Target, a DNA primase from Legionellales (possibly a single domain of it): MRNKMNRFKKKFNRDSLPNPGQYFREQGLKLTGGGEWKSALCPFHADTNPSLRLRLDSGGFRCMSCGVHGGDVLAFHMQLYKIDFITAAKQLGAWEDRP

Starting nanobody: QVQLQESGGGLVQAGESLRLSCAASGGISSLGRMGWFRQAPGKEREFVASINLISGSTYAMDFVKGRFTISRDNSKNTLYLQMNSLKPEDTAVYYCAARYNISRNIEPGYYDYWGQGTQVTVSS

Structure prediction before any mutation:
């Protein structure tokens, strides 16, 4: 993704993605656990036991049941809501669109 | 491009209810959050409530908690503010606002699009 965006200087800024903990709670996830991997009910499938694992430092996630995964909150947002990269980046405040 | 049009304002007595509407049109498919602000005479515009257009989660200031409810239709084209138990201090121009970012920032400067406002006057 970074190489593909080189022609659009300052368009996507990964450092401007929201805090992962705040983002995941905004999605209605109830985070449990005291380690670096938190647990939640997976929103990607009908889940009755907390099978989704989340990192609050990176926003990385993986569901141990359905296998969905990604490295940050952008990947989570795109996959959960089926939103294209640019729209998701704008919605997460990581698309620098200057006048 | 994005146009917001408020309606439903008016004069009511304290204790009564009023429902504000905000119709959104134009290039609205990428919007992430819509909300309501208000501005009383001699005061700065202040945040009231907002809704994440993607997740549906809502956020509201404590001074309206339990009295005002923000909602939207399923098409995300119309935003509502149901205002119950109105007080004279709720008298203000109410503004609908929209932005691309889903964050819960409450400062007016974070919002990209604004309506012209609708007057709500609450008499004792």
């Amino acid at each position: 993704m970074r190489n593909k965006m080189n022609r659009f200087k300052k368009k996507f800024n990964r450092d401007s993605l929201p805090n992962p903990g705040q983002y995941f709670r905004e999605q209605g996830l109830k985070l449990t656990g005291g380690g670096e991997w938190k647990s939640a009910l997976c929103p990607f499938h009908a889940d009755t036991n907390p099978s989704l694992r989340l990192r609050l430092d990176s926003g990385g996630f993986r569901c141990m049941s359905c296998g969905v995964h990604g490295g940050d909150v952008l990947a989570f947002h795109m996959q959960l809501y089926k939103i294209d990269f640019i729209t998701a980046a704008k919605q997460l405040g990581a698309w620098e669109d200057r006048p | 491009q994005v146009q917001l049009q408020e309606s439903g304002g008016g004069l009511v007595q304290a204790g009564e209810s009023l429902r504000l509407s905000c119709a959104a049109s134009g290039g609205i498919s990428s919007l992430g959050r819509m909300g309501w602000f208000r501005q009383a005479p001699g005061k700065e515009r202040e945040f009231v409530a907002s809704i994440n257009l993607i997740s549906g989660s809502t956020y509201a200031m404590d001074f309206v908690k339990g009295r005002f409810t923000i909602s939207r239709d399923n098409s995300k084209n119309t935003l509502y503010l149901q205002m119950n138990s109105l007080k004279p201090e709720d008298t203000a121009v109410y503004y609908c606002a929209a932005r691309y970012n889903i964050s819960r920032n409450i400062e007016p400067g974070y919002y990209d699009y604004w309506g012209q406002g609708t007057q709500v006057t609450v008499s004792s």

The site on the target was mostly helical, comprising E26, Q27, H77, Y81, T87, K90, Q91 and L92, along with the loop residue G93. Residues are numbered sequentially along each chain, so nanobody positions do not follow an antibody numbering scheme. All structures and outcomes here were computed, and none was measured in an experiment.

The starting nanobody used all three of its binding loops. In CDR1, the backbone of S30 formed a hydrogen bond to target Q91. In CDR2, I54 lay against target H77, Y81, I83 and Q91. In CDR3, Y100 rested on target K90, and R104 formed a salt bridge with target E26. Between those two, I102 packed against target Y23, Q91 and L92 and shared a backbone-to-backbone hydrogen bond with Q91. Each mutant carried one substitution and was compared with the running best, which at first was this starting design.

## Mutant 1: S30→F

The CDR1 substitution S30→F made predicted binding weaker. Serine had held target Q91 through a backbone hydrogen bond, whereas the phenylalanine mutant could not be placed on the target with confidence. A backbone bond can in principle survive a change of side chain, but only if the loop stays in position. The large aromatic ring may have been hard to accommodate there. The starting design remained the running best.

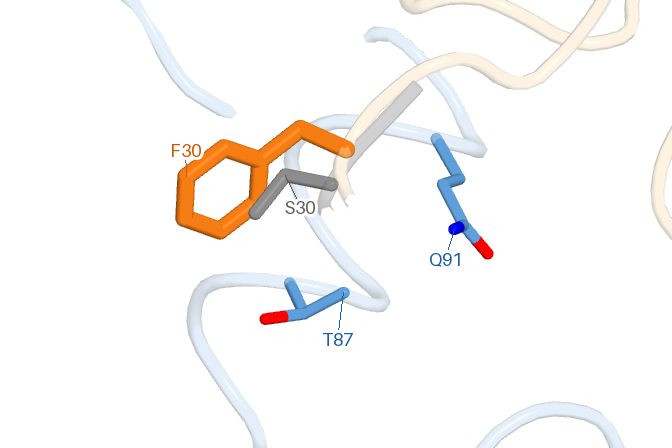
S30→F near target T87 and Q91, with the old side chain in gray, the new one in orange and target residues in blue. In every panel, a dashed line is a polar contact in that particular model; a bond that most other predictions lack is treated as absent in the text.

## Mutant 2: R33→N

With R33→N, also in CDR1, computed binding went up. Neither the arginine nor the asparagine kept a steady contact with the target, so the contacts did not explain the gain. The substitution replaced a long, positively charged side chain with a short neutral one, which might have affected loop shape or the overall charge facing the target. This mutant became the running best, and N33 was carried forward.

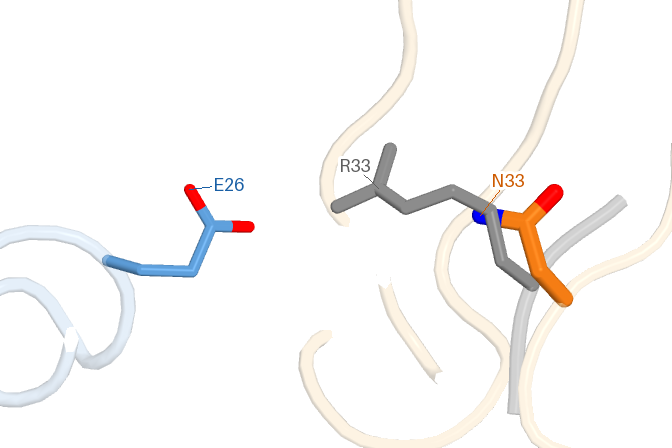
R33→N, shown with target E26.

## Mutant 3: N101→S

N101→S in CDR3 came out far behind in the prediction. The asparagine had only grazed target K90, Q91, L92 and G93, yet with serine there was no reliable model of the complex. Position 101 lies between nanobody Y100 and I102, both of which pressed on the target. Asparagine often steadies a turn by hydrogen bonding to nearby backbone, so it may have helped to position those neighbors. N101 was retained.

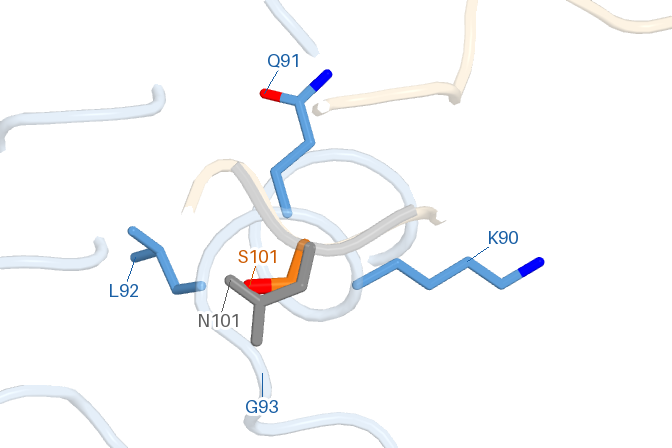
N101→S beside target K90, Q91, L92 and G93.

## Mutant 4: S55→E

S55→E in CDR2 was computed to be strongly unfavorable. The serine had made light contact with target E26, and the glutamate mutant had no dependable binding pose. Glutamate is longer than serine and negatively charged, so repulsion from E26 was a plausible cause, perhaps together with crowding. Without a trustworthy pose, neither explanation could be checked. The running best was unchanged.

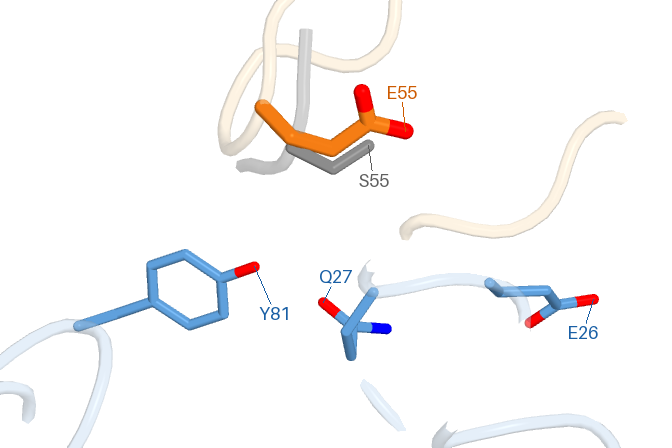
S55→E with target E26, Q27 and Y81.

## Mutant 5: L31→S

Computed binding dropped sharply with L31→S in CDR1. The leucine had merely brushed target Q91, but the serine mutant did not settle into a credible complex. So little direct contact hardly accounted for so large a loss. A hydrophobic side chain can also support its own loop, and leucine may have held CDR1 in a shape that a small polar residue could not maintain. The substitution was discarded.

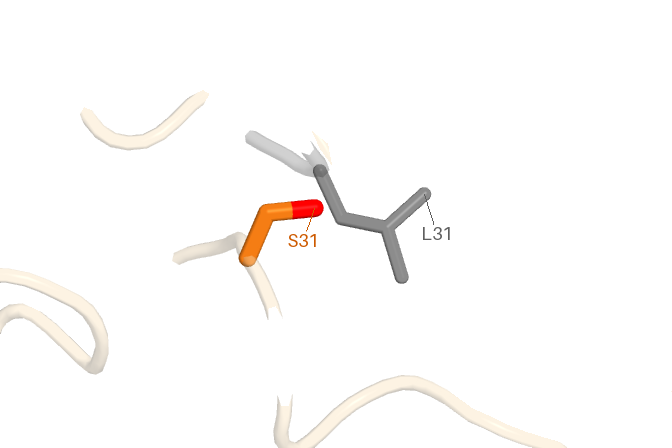
L31→S, with no target residue near enough to be drawn.

## Mutant 6: I54→L

I54→L in CDR2 came out ahead in the prediction. Leucine lay against target H77, Y81 and Q91, just as isoleucine had in the running best. The difference appeared in CDR3, where nanobody I102 regained its packing against target Y23 and added contact with H77.

The two residues have the same size and similar hydrophobicity, but isoleucine branches at the beta carbon, next to the backbone, and leucine branches one carbon farther out. That shape may have suited the aromatic surface of H77 and Y81 and let the neighboring loop sit closer. The running best now carried N33 and L54.

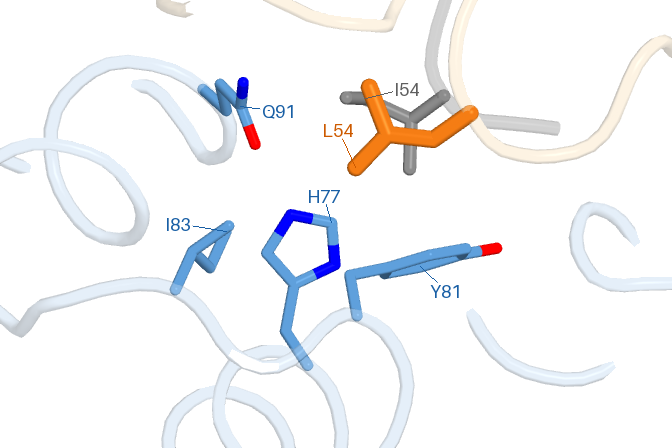
I54→L against target H77, Y81, I83 and Q91.

## Mutant 7: I102→A

Predicted binding was much weaker after I102→A in CDR3. Isoleucine had packed against target Y23, H77 and Q91 while its backbone hydrogen bonded to that of Q91. Alanine kept the hydrogen bond and lost all of the packing. This separated the two roles of the position: the backbone bond alone was evidently not enough, and the nonpolar bulk covering the target's rings appeared to contribute a great deal. I102 stayed.

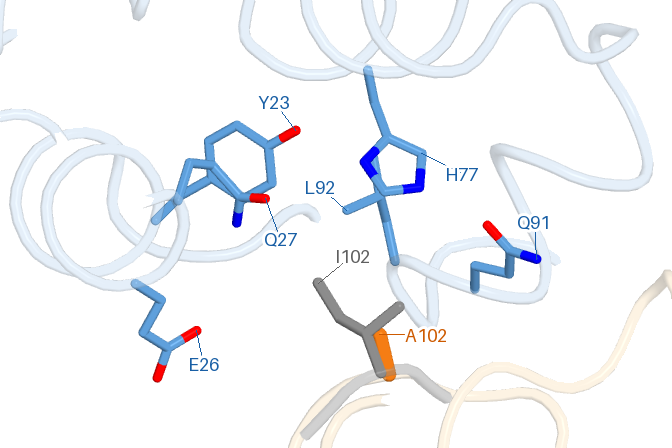
I102→A among target Y23, E26, Q27, H77, Q91 and L92.

## Mutant 8: L54→V

L54→V was computed to be unfavorable. Leucine had reached target H77, Y81 and Q91, while the shorter valine reached only Y81. Elsewhere, nanobody S30 lost its backbone hydrogen bond to Q91, and I102 lost its packing against Y23 and H77. Hydrophobic character alone was therefore insufficient at position 54. Valine is beta-branched like isoleucine and a carbon smaller, and its poorer fit seemed to loosen the other loops as well. Leucine was kept.

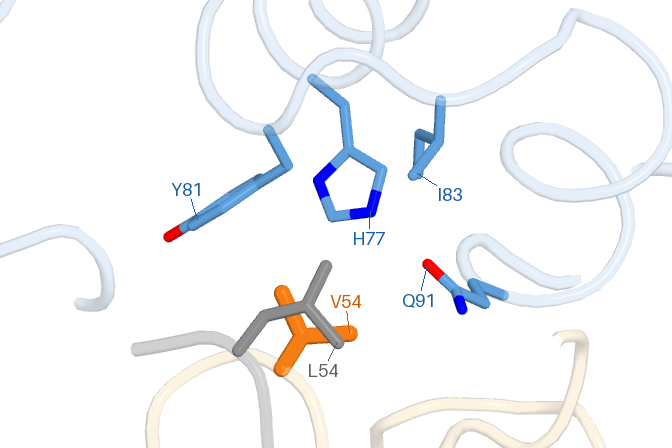
L54→V with target H77, Y81, I83 and Q91.

## Mutant 9: N101→D

When N101→D was introduced, computed binding went down. Aspartate made the same glancing contacts as asparagine with target K90, Q91, L92 and G93, but nanobody L54 no longer packed against Q91, nor I102 against Y23. Aspartate has nearly the shape of asparagine, yet it carries a negative charge and cannot donate a side-chain hydrogen bond. The nearby K90 provided no salt bridge in return. As with serine, the result suggested that the neutral amide mattered, and the running best kept it.

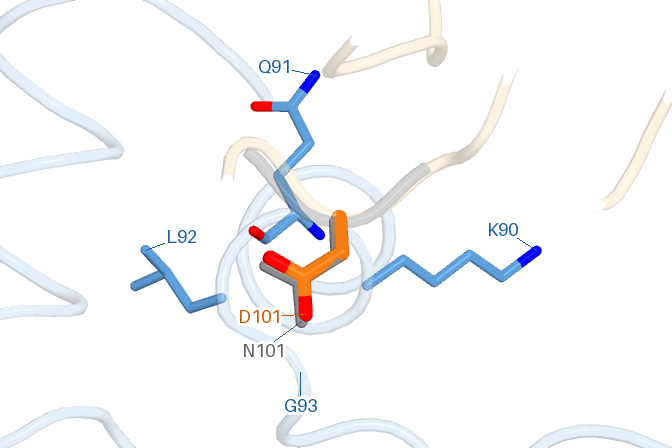
N101→D next to target K90, Q91, L92 and G93.

## Mutant 10: L31→N

The L31→N mutant fell well behind in the prediction. Leucine's faint contact with target Q91 gave way to a complex that could not be modeled with confidence. Asparagine is much closer to leucine in size and branching than serine is, so this loss pointed toward a need for nonpolar character at position 31, beyond simply filling space. The running best did not change.

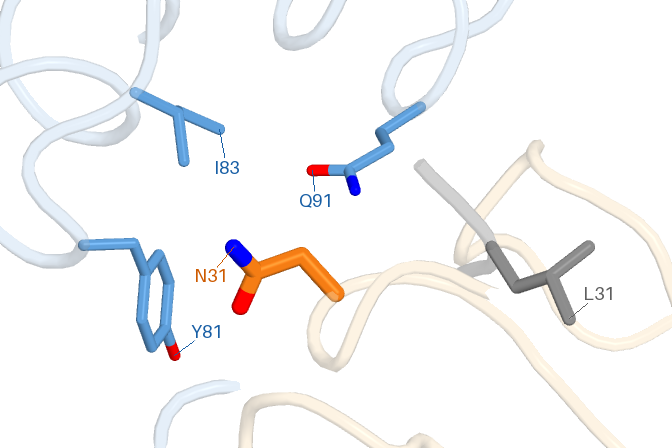
L31→N laid onto the earlier design's pose, with target Y81, I83 and Q91.

## Mutant 11: S29→K

S29→K in CDR1 left predicted binding essentially unchanged. Serine and lysine each touched target Q91 only lightly. That a long, charged side chain made so little difference suggested an exposed position at the rim of the interface, where lysine could extend into solvent. With no advantage to the substitution, the running best kept S29.

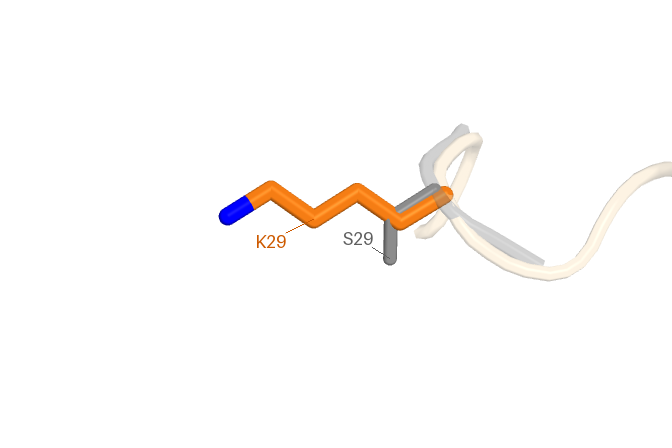
S29→K, with no target residue close enough to appear.

## Mutant 12: S55→T

Predicted binding was stronger with S55→T. Threonine skimmed target E26, Q27 and Y81, as serine had in the running best. Nanobody L54 actually lost its packing against Q91, and I102 lost Y23, so the contacts did not account for the improvement.

Threonine keeps the hydroxyl of serine and adds a methyl group, which might have restrained the loop or filled a little space. Unlike the glutamate tried earlier, it stayed compact and uncharged beside E26. This mutant became the running best, with N33, L54 and T55.

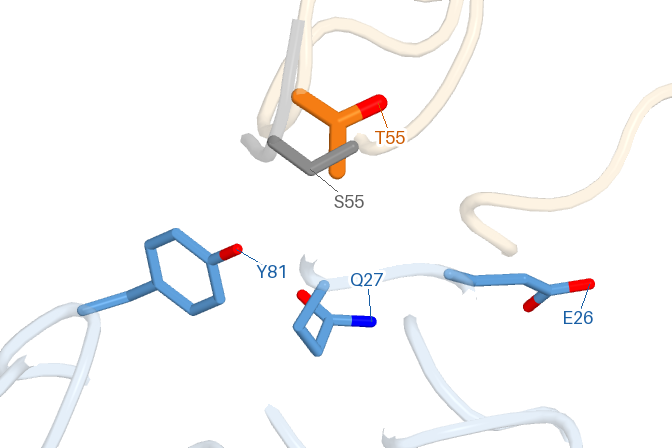
S55→T beside target E26, Q27 and Y81.

## Mutant 13: L31→N

L31→N, now made in the design containing T55, was computed to be highly unfavorable. Once again leucine had only slight contact with target Q91, and asparagine left no convincing pose. The change in CDR2 had not relieved the dependence on L31. The repeated result supported the inference that this leucine had a structural role larger than its direct contact implied, and it was retained.

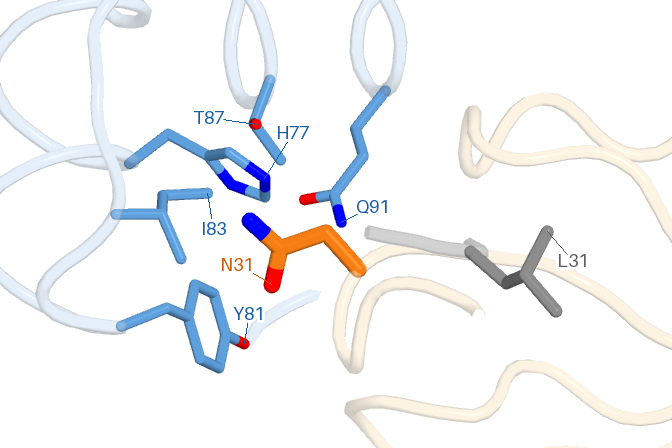
L31→N superimposed on the earlier design's pose, with target H77, Y81, I83, T87 and Q91.

## Mutant 14: L54→Q

L54→Q came out behind in the prediction. In the running best, leucine packed only against target Y81. Glutamine kept that contact, added packing against Q91 and formed a hydrogen bond to it, so the contacts alone would have suggested a gain.

A polar amide must shed bound water to enter an interface, however, and a new hydrogen bond may not repay that cost. Together with isoleucine and valine, glutamine suggested that this position favored both the nonpolar surface and the particular shape of leucine. L54 remained.

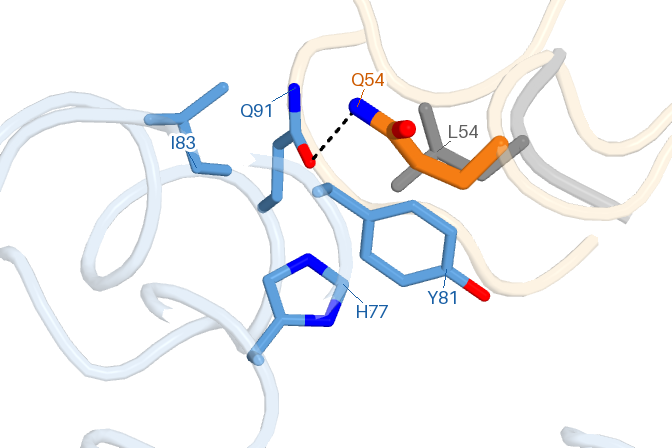
L54→Q against target H77, Y81, I83 and Q91.

## Mutant 15: N101→E

Computed binding went down steeply with N101→E. Asparagine had lightly touched the target from K90 through G93, whereas glutamate packed against G93 alone. Nanobody S30 gained a hydrogen bond to target T87, but I102 lost its packing against H77, and nanobody R99 came close to the like-charged target R98. The longer, acidic side chain seemed to shift the binding arrangement, giving up hydrophobic contact and bringing positive charges together. The substitution was not carried forward.

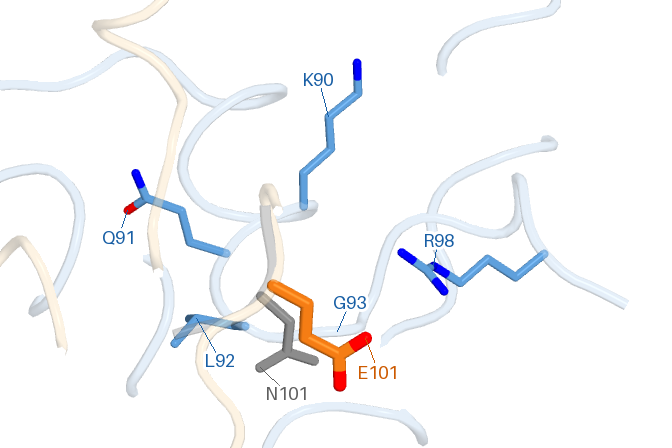
N101→E with target K90, Q91, L92, G93 and R98.

## Mutant 16: G32→L

G32→L in CDR1 made predicted binding far weaker. Glycine had just touched target Q91, and the leucine mutant yielded no trustworthy placement on the target. Glycine fits where there is no room for a side chain and permits backbone angles that other residues resist. Leucine could have caused a clash or distorted the loop, and this mutant did not distinguish between the two. G32 was kept.

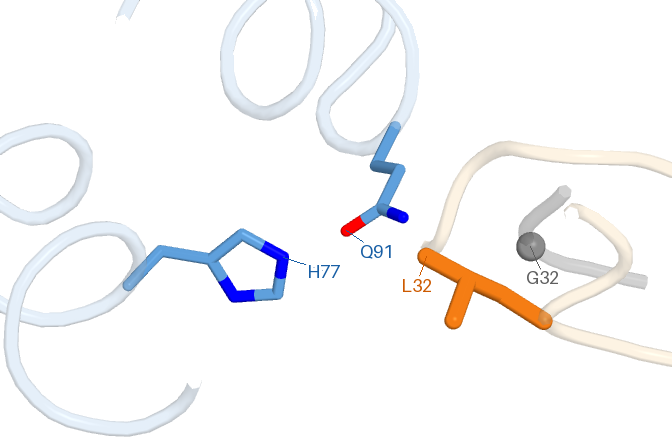
G32→L near target H77 and Q91.

## Mutant 17: N101→S

N101→S, this time in the design containing L54 and T55, was computed to be unfavorable. The loss was less severe than before, and the mutant retained a pose. Serine still brushed target K90, Q91 and G93 but no longer reached L92, and nanobody I102 lost its packing against H77. Every replacement at position 101 that could be modeled had cost I102 some packing, consistent with asparagine helping to position its neighbor. The running best was unchanged.

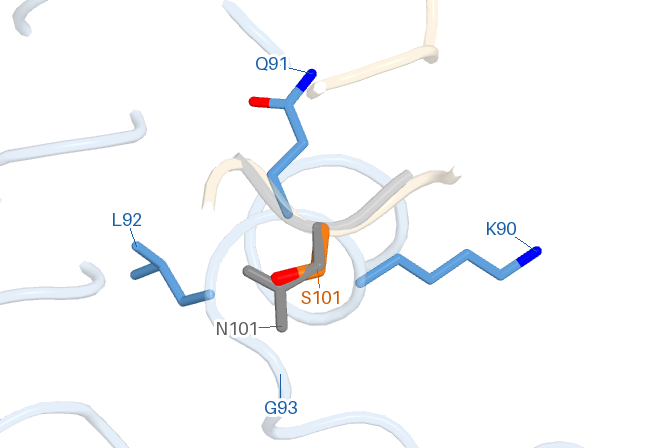
N101→S alongside target K90, Q91, L92 and G93.

## The best design

The best design overall was mutant 12, which combined R33→N, I54→L and S55→T. Its predicted binding was much stronger than that of the starting nanobody, and its interface was modeled with confidence.

Final nanobody: QVQLQESGGGLVQAGESLRLSCAASGGISSLGNMGWFRQAPGKEREFVASINLLTGSTYAMDFVKGRFTISRDNSKNTLYLQMNSLKPEDTAVYYCAARYNISRNIEPGYYDYWGQGTQVTVSS

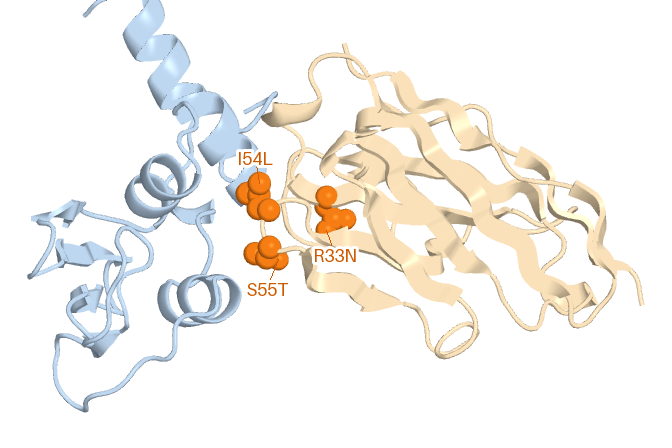
The whole final complex, with the target in pale blue, the nanobody in pale orange and the side chains that differ from the start as orange spheres.

## What this target wants from a binder

The predictions favored hydrophobic packing around target H77 and Y81, together with backbone hydrogen bonds to target Q91. In the final design, nanobody S30 and I102 supplied those bonds, I102 packed against H77 and Q91, L54 lay on Y81, and Y100 rested on K90. Position 102 needed more nonpolar bulk than alanine offered, and position 54 favored leucine over isoleucine, valine or glutamine. Y100 was never varied, so its side-chain preference remained untested. The starting salt bridge from nanobody R104 to target E26 was not among the final contacts.

Residues with little direct contact mattered too. The predictions favored hydrophobic leucine at nanobody position 31, glycine at 32, asparagine at 101 and compact, neutral threonine at 55. Asparagine was preferred to arginine at 33 for reasons the contacts did not reveal, and position 29 tolerated lysine. The changes to avoid, by these predictions, were added bulk at 30 or 32, polar residues at 31 or 54, smaller side chains at 54, 101 or 102, and negative charge at 55 or 101.